# Minibinder mutations against an archaeal HTH arsR-type domain-containing protein

Target sequence: MIRMLKEAYHPNAFLSDLRNIRLGLTARTKILNFLEEKSQADAKTIAKGTGLHYGVVIHHLKLLEAEKIVERKGKRPHVWLLTGLGQKRLKY

Starting binder sequence: MSIEERIERLIRLAEKADDVTSFFTLVERILIIQPKLSEEVIQRIIKIFKKKFPDENIGSLKQILGI

Predicted complex (target, then binder):
């Protein structure tokens, strides 16, 4: 097992409408992996599960929502989940 | 436009940001231009953030900045 190589970016962490930076790719990867495992969660739960501060989670969820990779449901607190597009990991 | 002028313009836009997400987007644009910011610039961004969003956890901004 190679400890120093366990960082892999989720394919959907790469946003098309902006320049991607490493910290953003890491944060979005954590969020996307969490949502794949849990199916859906509110932002507080995502923050706890990823180790990201709430404001960072909201920021990246909104970026992902703008590219239709995630969506929000319900009344406050919104529940976030992957769209059909967000569930694809290297498929067209 | 010089790197310093581009960063100054982005900081002035961040001062006018309507919400935390817009502010963070502008900070990320600054980091694209200059990945290692001076301590002076970092403290200026922190001061603006605290003034604009006093109820927000500063840890969020620190995670965006990578500090």
């Amino acid at each position: 097992m190679i400890r120093m190589l366990k960082e892999a970016y989720h394919p959907n962490a790469f946003l098309s409408d902006l320049r991607n930076i490493r910290l953003g790719l890491t944060a979005r990867t954590k969020i996307l992996n969490f949502l794949e495992e849990k199916s859906q969660a509110d932002a507080k739960t995502i923050a706890k599960g990823t180790g990201l501060h709430y404001g960072v989670v909201i920021h990246h969820l909104k970026l992902l929502e703008a590219e239709k990779i995630v969506e929000r449901k319900g009344k406050r607190p919104h529940v976030w989940l992957l769209t059909g597009l967000g569930q694809k990991r290297l498929k067209y | 436009m010089s790197i310093e002028e581009r960063i100054e313009r982005l900081i002035r836009l961040a001062e006018k940001a309507d919400d935390v997400t817009s502010f963070f987007t502008l900070v990320e644009r600054i980091l694209i231009i200059q990945p290692k910011l001076s301590e002076e610039v970092i403290q200026r961004i922190i001061k603006i953030f605290k003034k604009k969003f006093p109820d927000e956890n500063i840890g969020s901004l620190k995670q965006i900045l990578g500090i």

All structures and effects on binding described here are computed predictions, not measurements.

## Binder helix 2 opposite target I21 and H59

In the first trial, E28->K/Q63->L appears to compromise predicted binding severely. Originally, binder E28 in helix 2 lies against target I21 and H59 and hydrogen-bonds to H59. Binder Q63 in helix 4 hydrogen-bonds to the backbone of target G51 and H53 while touching L52, H53 and V56. The variant cannot be placed reliably on the target. Lysine reverses a charge and leucine lacks a hydrogen-bonding side chain, so either could be responsible. The starting design remains the current lead.

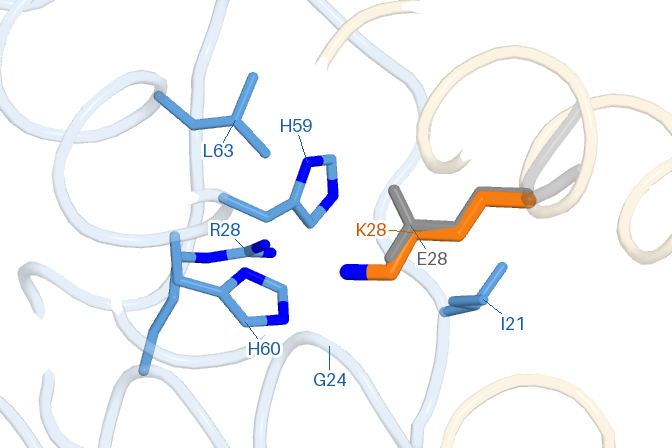
E28->K, overlaid on the earlier design's pose near target I21, H59 and H60, with the old side chain gray, the new one orange and target residues blue. These views use one predicted model apiece and draw its polar contacts as dashes; a bond that most other predictions lack is treated as absent in the text.

Consider next D19->S/E28->Y, which greatly worsens predicted binding. Binder D19 is a loop residue with no consistent target contact, whereas tyrosine at 28 replaces the carboxylate that bonds to target H59 with a bulky ring. Again no dependable complex emerges. Position 28 is the likelier cause, although the pair also removes a negative charge at 19. Neither mutation is kept.

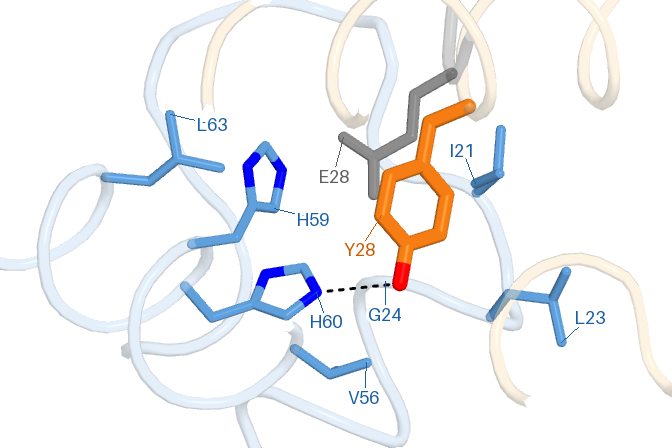
E28->Y near target I21, V56, H59 and H60.

## Binder helix 4 and its flanking loops

The N57->D variant is predicted to bind about as tightly as the current lead. Binder N57, in the loop before helix 4, only grazes target H53, and aspartate forms a hydrogen bond to it. The bond brings no evident gain, perhaps because water competes for such a peripheral site. N57 stays.

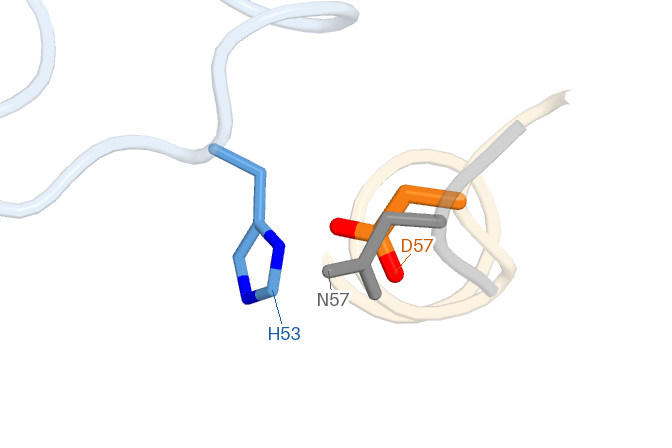
N57->D beside target H53.

Once K62->Y is in the sequence, affinity is expected to be essentially unchanged. Neither lysine nor tyrosine at this position in binder helix 4 keeps any regular contact with the target, which probably explains why exchanging a charge for a ring matters so little. The mutation is not carried forward.

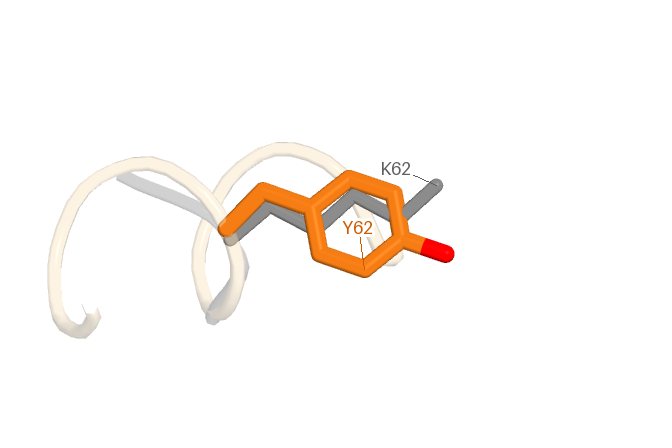
K62->Y, with no target residue close enough to be drawn.

In this binder, T25->I/Q63->A sharply reduces predicted binding. Binder T25 in helix 2 makes only marginal contact with target H59 and L63. Alanine at binder 63 removes the amide that bonds to the backbone of target G51 and H53, along with most of the side chain lying against L52 and V56. The variant has no well-defined binding position. Loss of glutamine is a plausible cause, but the larger isoleucine may contribute, and both mutations are dropped.

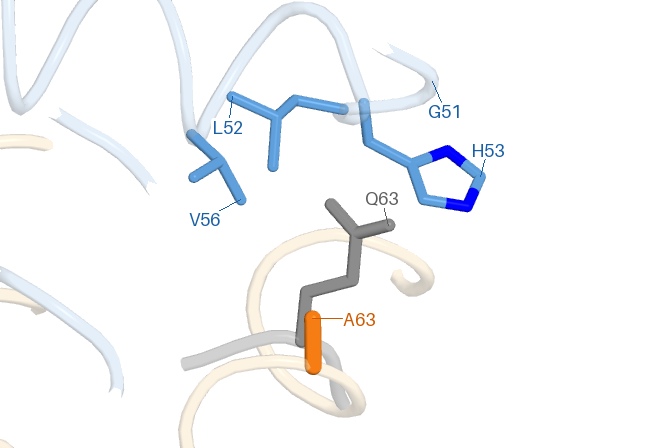
Q63->A, overlaid on the earlier design's pose near target G51, L52, H53 and V56.

G66->R renders the binder far less potent at binding the target in the prediction. Binder G66, in the loop after helix 4, just brushes target L23, yet arginine here leaves no trustworthy model of the complex. So slight a contact does not explain the loss. The backbone may need glycine's flexibility, or a long, positive side chain may be unwelcome near target R22. G66 is retained.

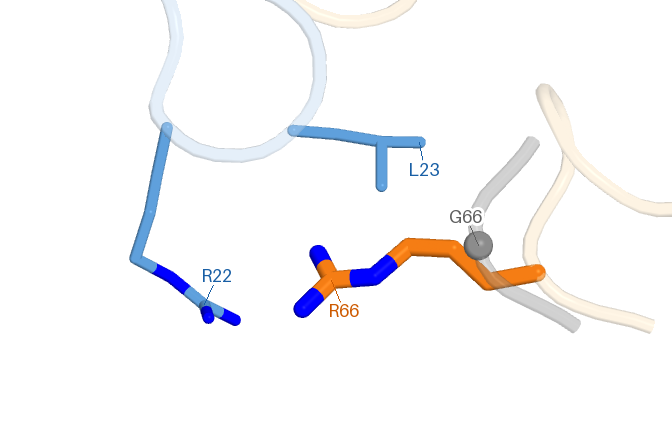
G66->R near target R22 and L23.

## Contacts around target R19, I21 and H53

L31->Q/L65->I appears to boost predicted binding. Binder L31 in helix 2 has no persistent target contact, while glutamine rests against target I21. Its methylene groups can cover a hydrophobic surface while its amide remains compatible with water. At binder 65 in helix 4, leucine and isoleucine both only skim target L23. The new contact points toward Q31, though this trial cannot separate the mutations. The double mutant becomes the current lead.

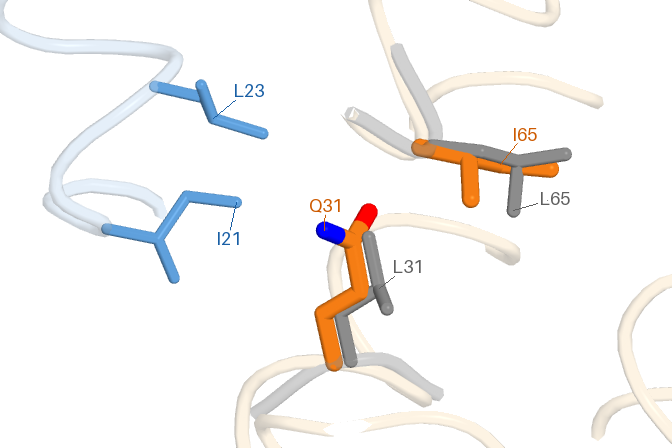
L31->Q/L65->I near target I21 and L23.

Consider T25->V/N57->S, which tends to leave predicted binding alone. Valine, similar in shape to threonine, keeps the faint contact with target H59 and L63, and serine keeps the equally faint one with target H53. Elsewhere, binder I64 gains contact with target H59 as binder T21 loses it. The small substitutions and this exchange seem to have little net effect, and the current lead stands.

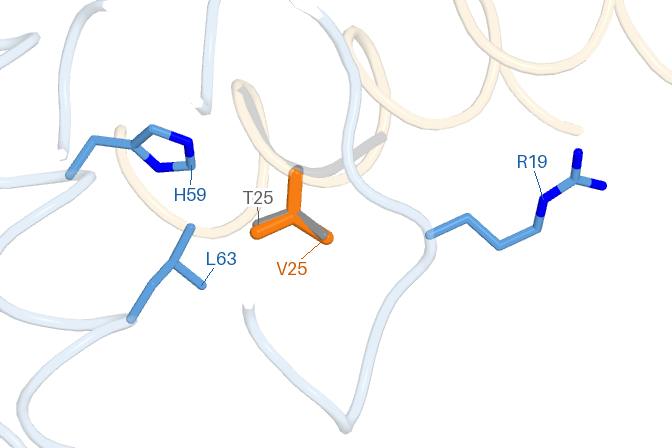
T25->V near target R19, H59 and L63.

The G59->P variant is predicted to bind less tightly than the current lead. Proline in binder helix 4 sits against target H53, which glycine scarcely reaches. Contact with target H59 again passes from binder T21 to I64, but that also occurs in the preceding trial without a penalty. Proline's rigid backbone may instead distort this part of the helix, outweighing the added contact. G59 stays.

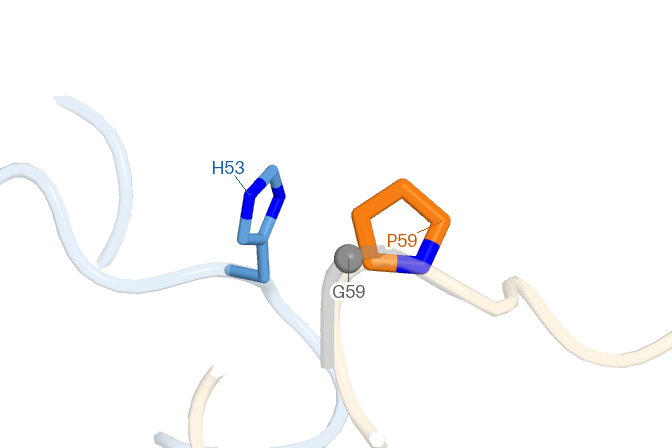
G59->P beside target H53.

With E28->F/I32->V in the sequence, affinity is expected to be much lower. In the current lead, binder E28 and I32 both touch target I21 from helix 2, and E28 also bonds to target H59. Valine only shortens residue 32, whereas phenylalanine eliminates the charge and hydrogen-bonding capacity at 28. No convincing complex is obtained, as with lysine or tyrosine there. This suggests a need for glutamate, though each replacement comes with a second mutation. The pair is discarded.

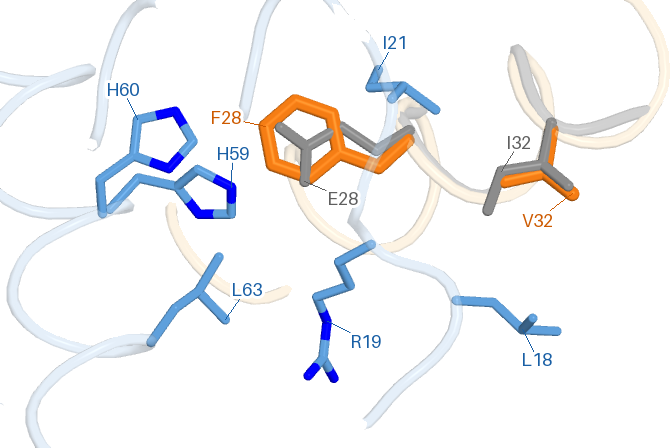
E28->F/I32->V, overlaid on the earlier design's pose near target R19, I21 and H59.

In this binder, I32->A boosts predicted binding. Isoleucine contacts target I21, whereas alanine contacts target R19 instead. With binder E28 and Q31 already against I21, a branched side chain may be unnecessary or crowding, and alanine also suits a helix well. The benefit of shortening this residue makes valine a less likely culprit in the previous trial. A32 joins Q31 and I65 in the current lead.

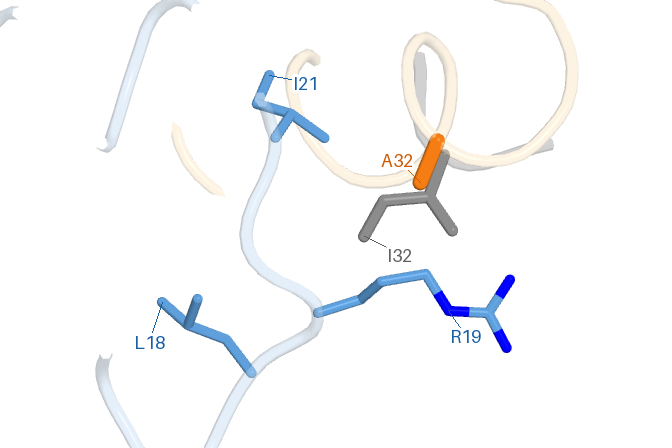
I32->A near target L18, R19 and I21.

## The surface around target H59 and the edges of helix 4

F24->M renders the binder less potent at binding the target, according to the prediction. Both side chains lie against target H59 from binder helix 2, but with methionine, binder Q63 loses its hydrogen bond to the backbone of target G51. The flat, rigid phenyl ring may set the spacing between the proteins in a way that a flexible chain cannot. F24 is kept.

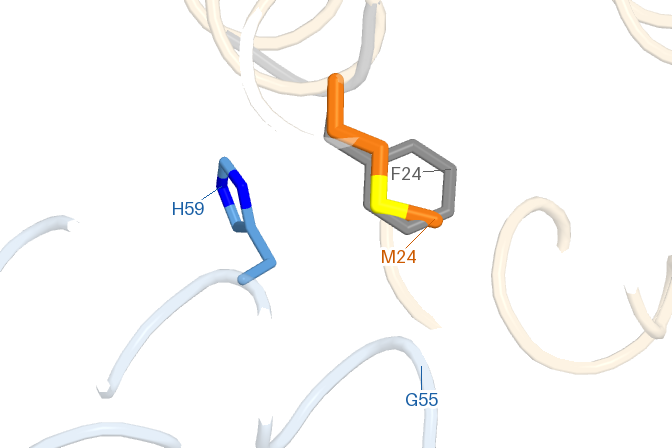
F24->M near target G55 and H59.

The reversion I65->L appears to be neutral for predicted binding. Either isomer at binder 65 makes only a glancing contact with target L23. Although A32 is now present, this result supports the inference that Q31 supplies most of the earlier gain from L31->Q/L65->I. The current lead keeps I65.

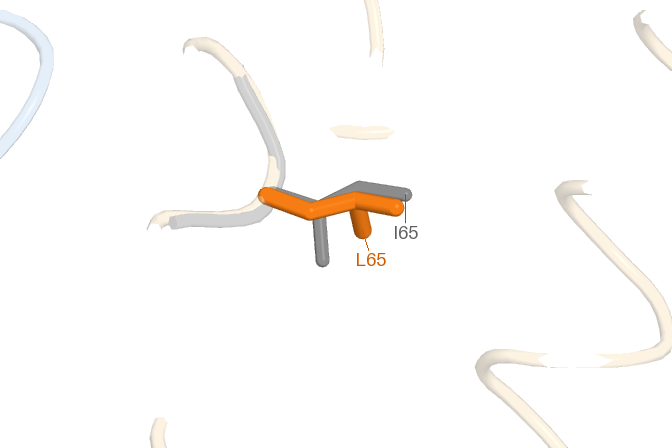
I65->L, with no target residue close enough to be drawn.

Consider T21->H, which improves predicted binding. In the current lead, binder T21 in helix 2 rests only against target K62. Histidine keeps that contact, extends to target H59 and L63, and hydrogen-bonds to H59 through both its side chain and its backbone. An imidazole offers a flat surface together with polar nitrogens, which plausibly suits this mixed polar and hydrophobic patch. H21 is carried into the current lead.

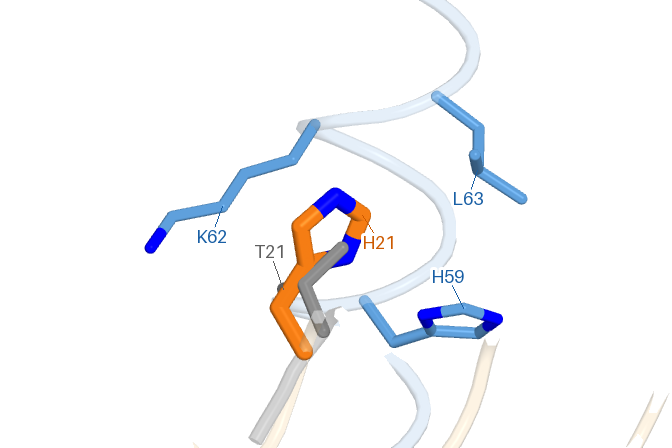
T21->H near target H59, K62 and L63.

The H21->W/G59->S variant is predicted to bind far less tightly than the current lead. Tryptophan at binder 21 touches only target K62, giving up the hydrogen bonds to H59 and the contacts with H59 and L63. Serine at binder 59 settles against target H53, and binder I64 gains contact with target H59. The lost histidine interactions offer a likely explanation, but proline at 59 also reaches H53 and fares worse than glycine, so serine may share the cost. Neither mutation is adopted.

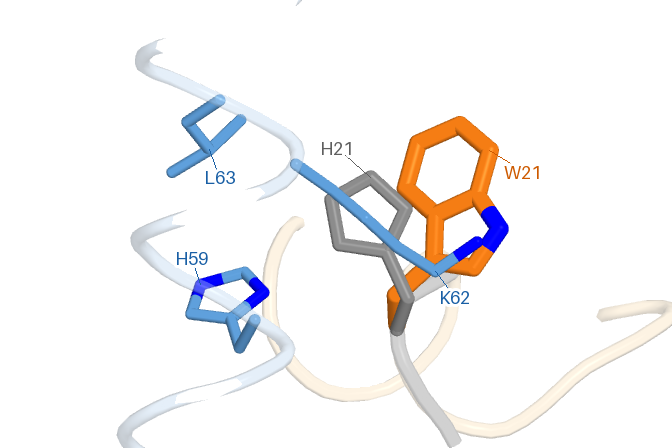
H21->W near target H59, K62 and L63.

Once N57->L is in the sequence, affinity is expected to stay about the same. Leucine loses the binder loop's slight contact with target H53, while binder I64 picks up contact with target H59. Together with the aspartate and serine variants, this suggests that position 57 contributes little whatever its polarity. N57 remains.

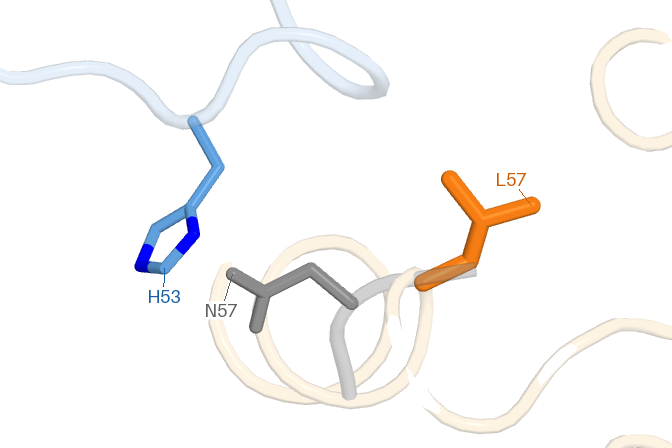
N57->L near target H53.

In this binder, F24->W greatly reduces predicted binding. Tryptophan still lies against target H59, but binder H21 loses its backbone hydrogen bond to H59, and binder S60 loses its bond to the backbone of target G55. The larger ring may push the surfaces out of alignment. Since methionine also disrupts a neighboring bond, the position seems to favor the particular size and shape of phenylalanine, which is retained.

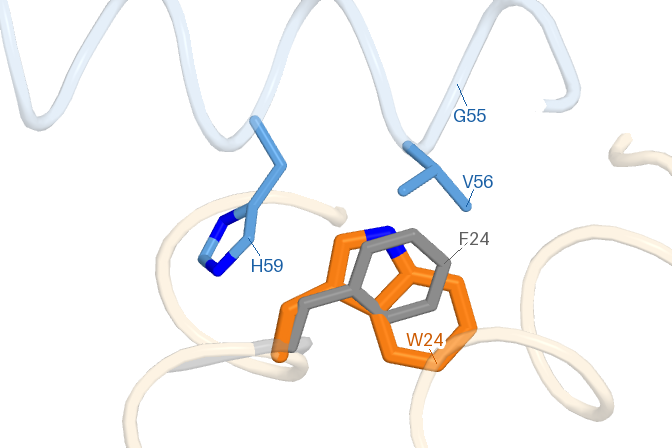
F24->W near target G55, V56 and H59.

## The interface as a whole

The best design carries T21->H/L31->Q/I32->A/L65->I. It is predicted to bind far better than the starting design, with a confidently modelled interface.

Final binder sequence: MSIEERIERLIRLAEKADDVHSFFTLVERIQAIQPKLSEEVIQRIIKIFKKKFPDENIGSLKQIIGI

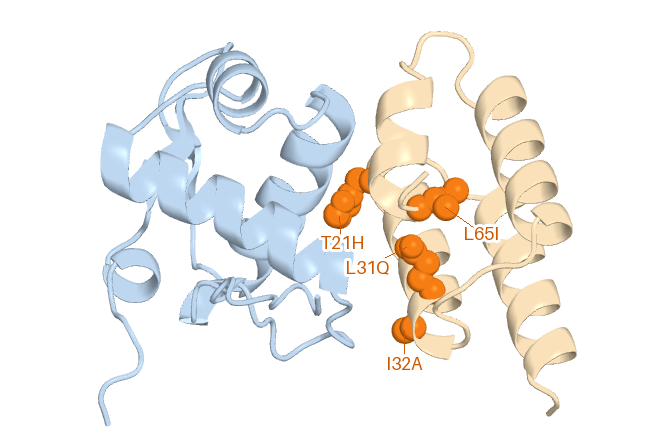
The final complex, with the target pale blue, the binder pale orange and the side chains that differ from the start as orange spheres.

The predictions favor a binder whose helix 2 surrounds target H59 with a hydrogen-bonding histidine at 21, a phenylalanine at 24 and a glutamate at 28. Further along, they favor glutamine at 31 against target I21 and a small alanine at 32 against target R19. In binder helix 4, the polar S60 and Q63 bond to the target backbone at G55 and at G51 and H53, respectively, while the hydrophobic I64 covers target V56. The case for E28 and Q63 rests on contacts and paired mutations, and that for S60 and I64 on contacts alone.

Binder positions 57, 62 and 65 tolerate the substitutions tried, as does 25 with valine. The predictions disfavor methionine or tryptophan at 24, proline at 59 and arginine at 66, as well as the pairs that replace H21, E28 or Q63. An added contact is not enough on its own: this target appears to favor side chains that fit while preserving the hydrogen bonds around its H59 and along its backbone from G51 to G55.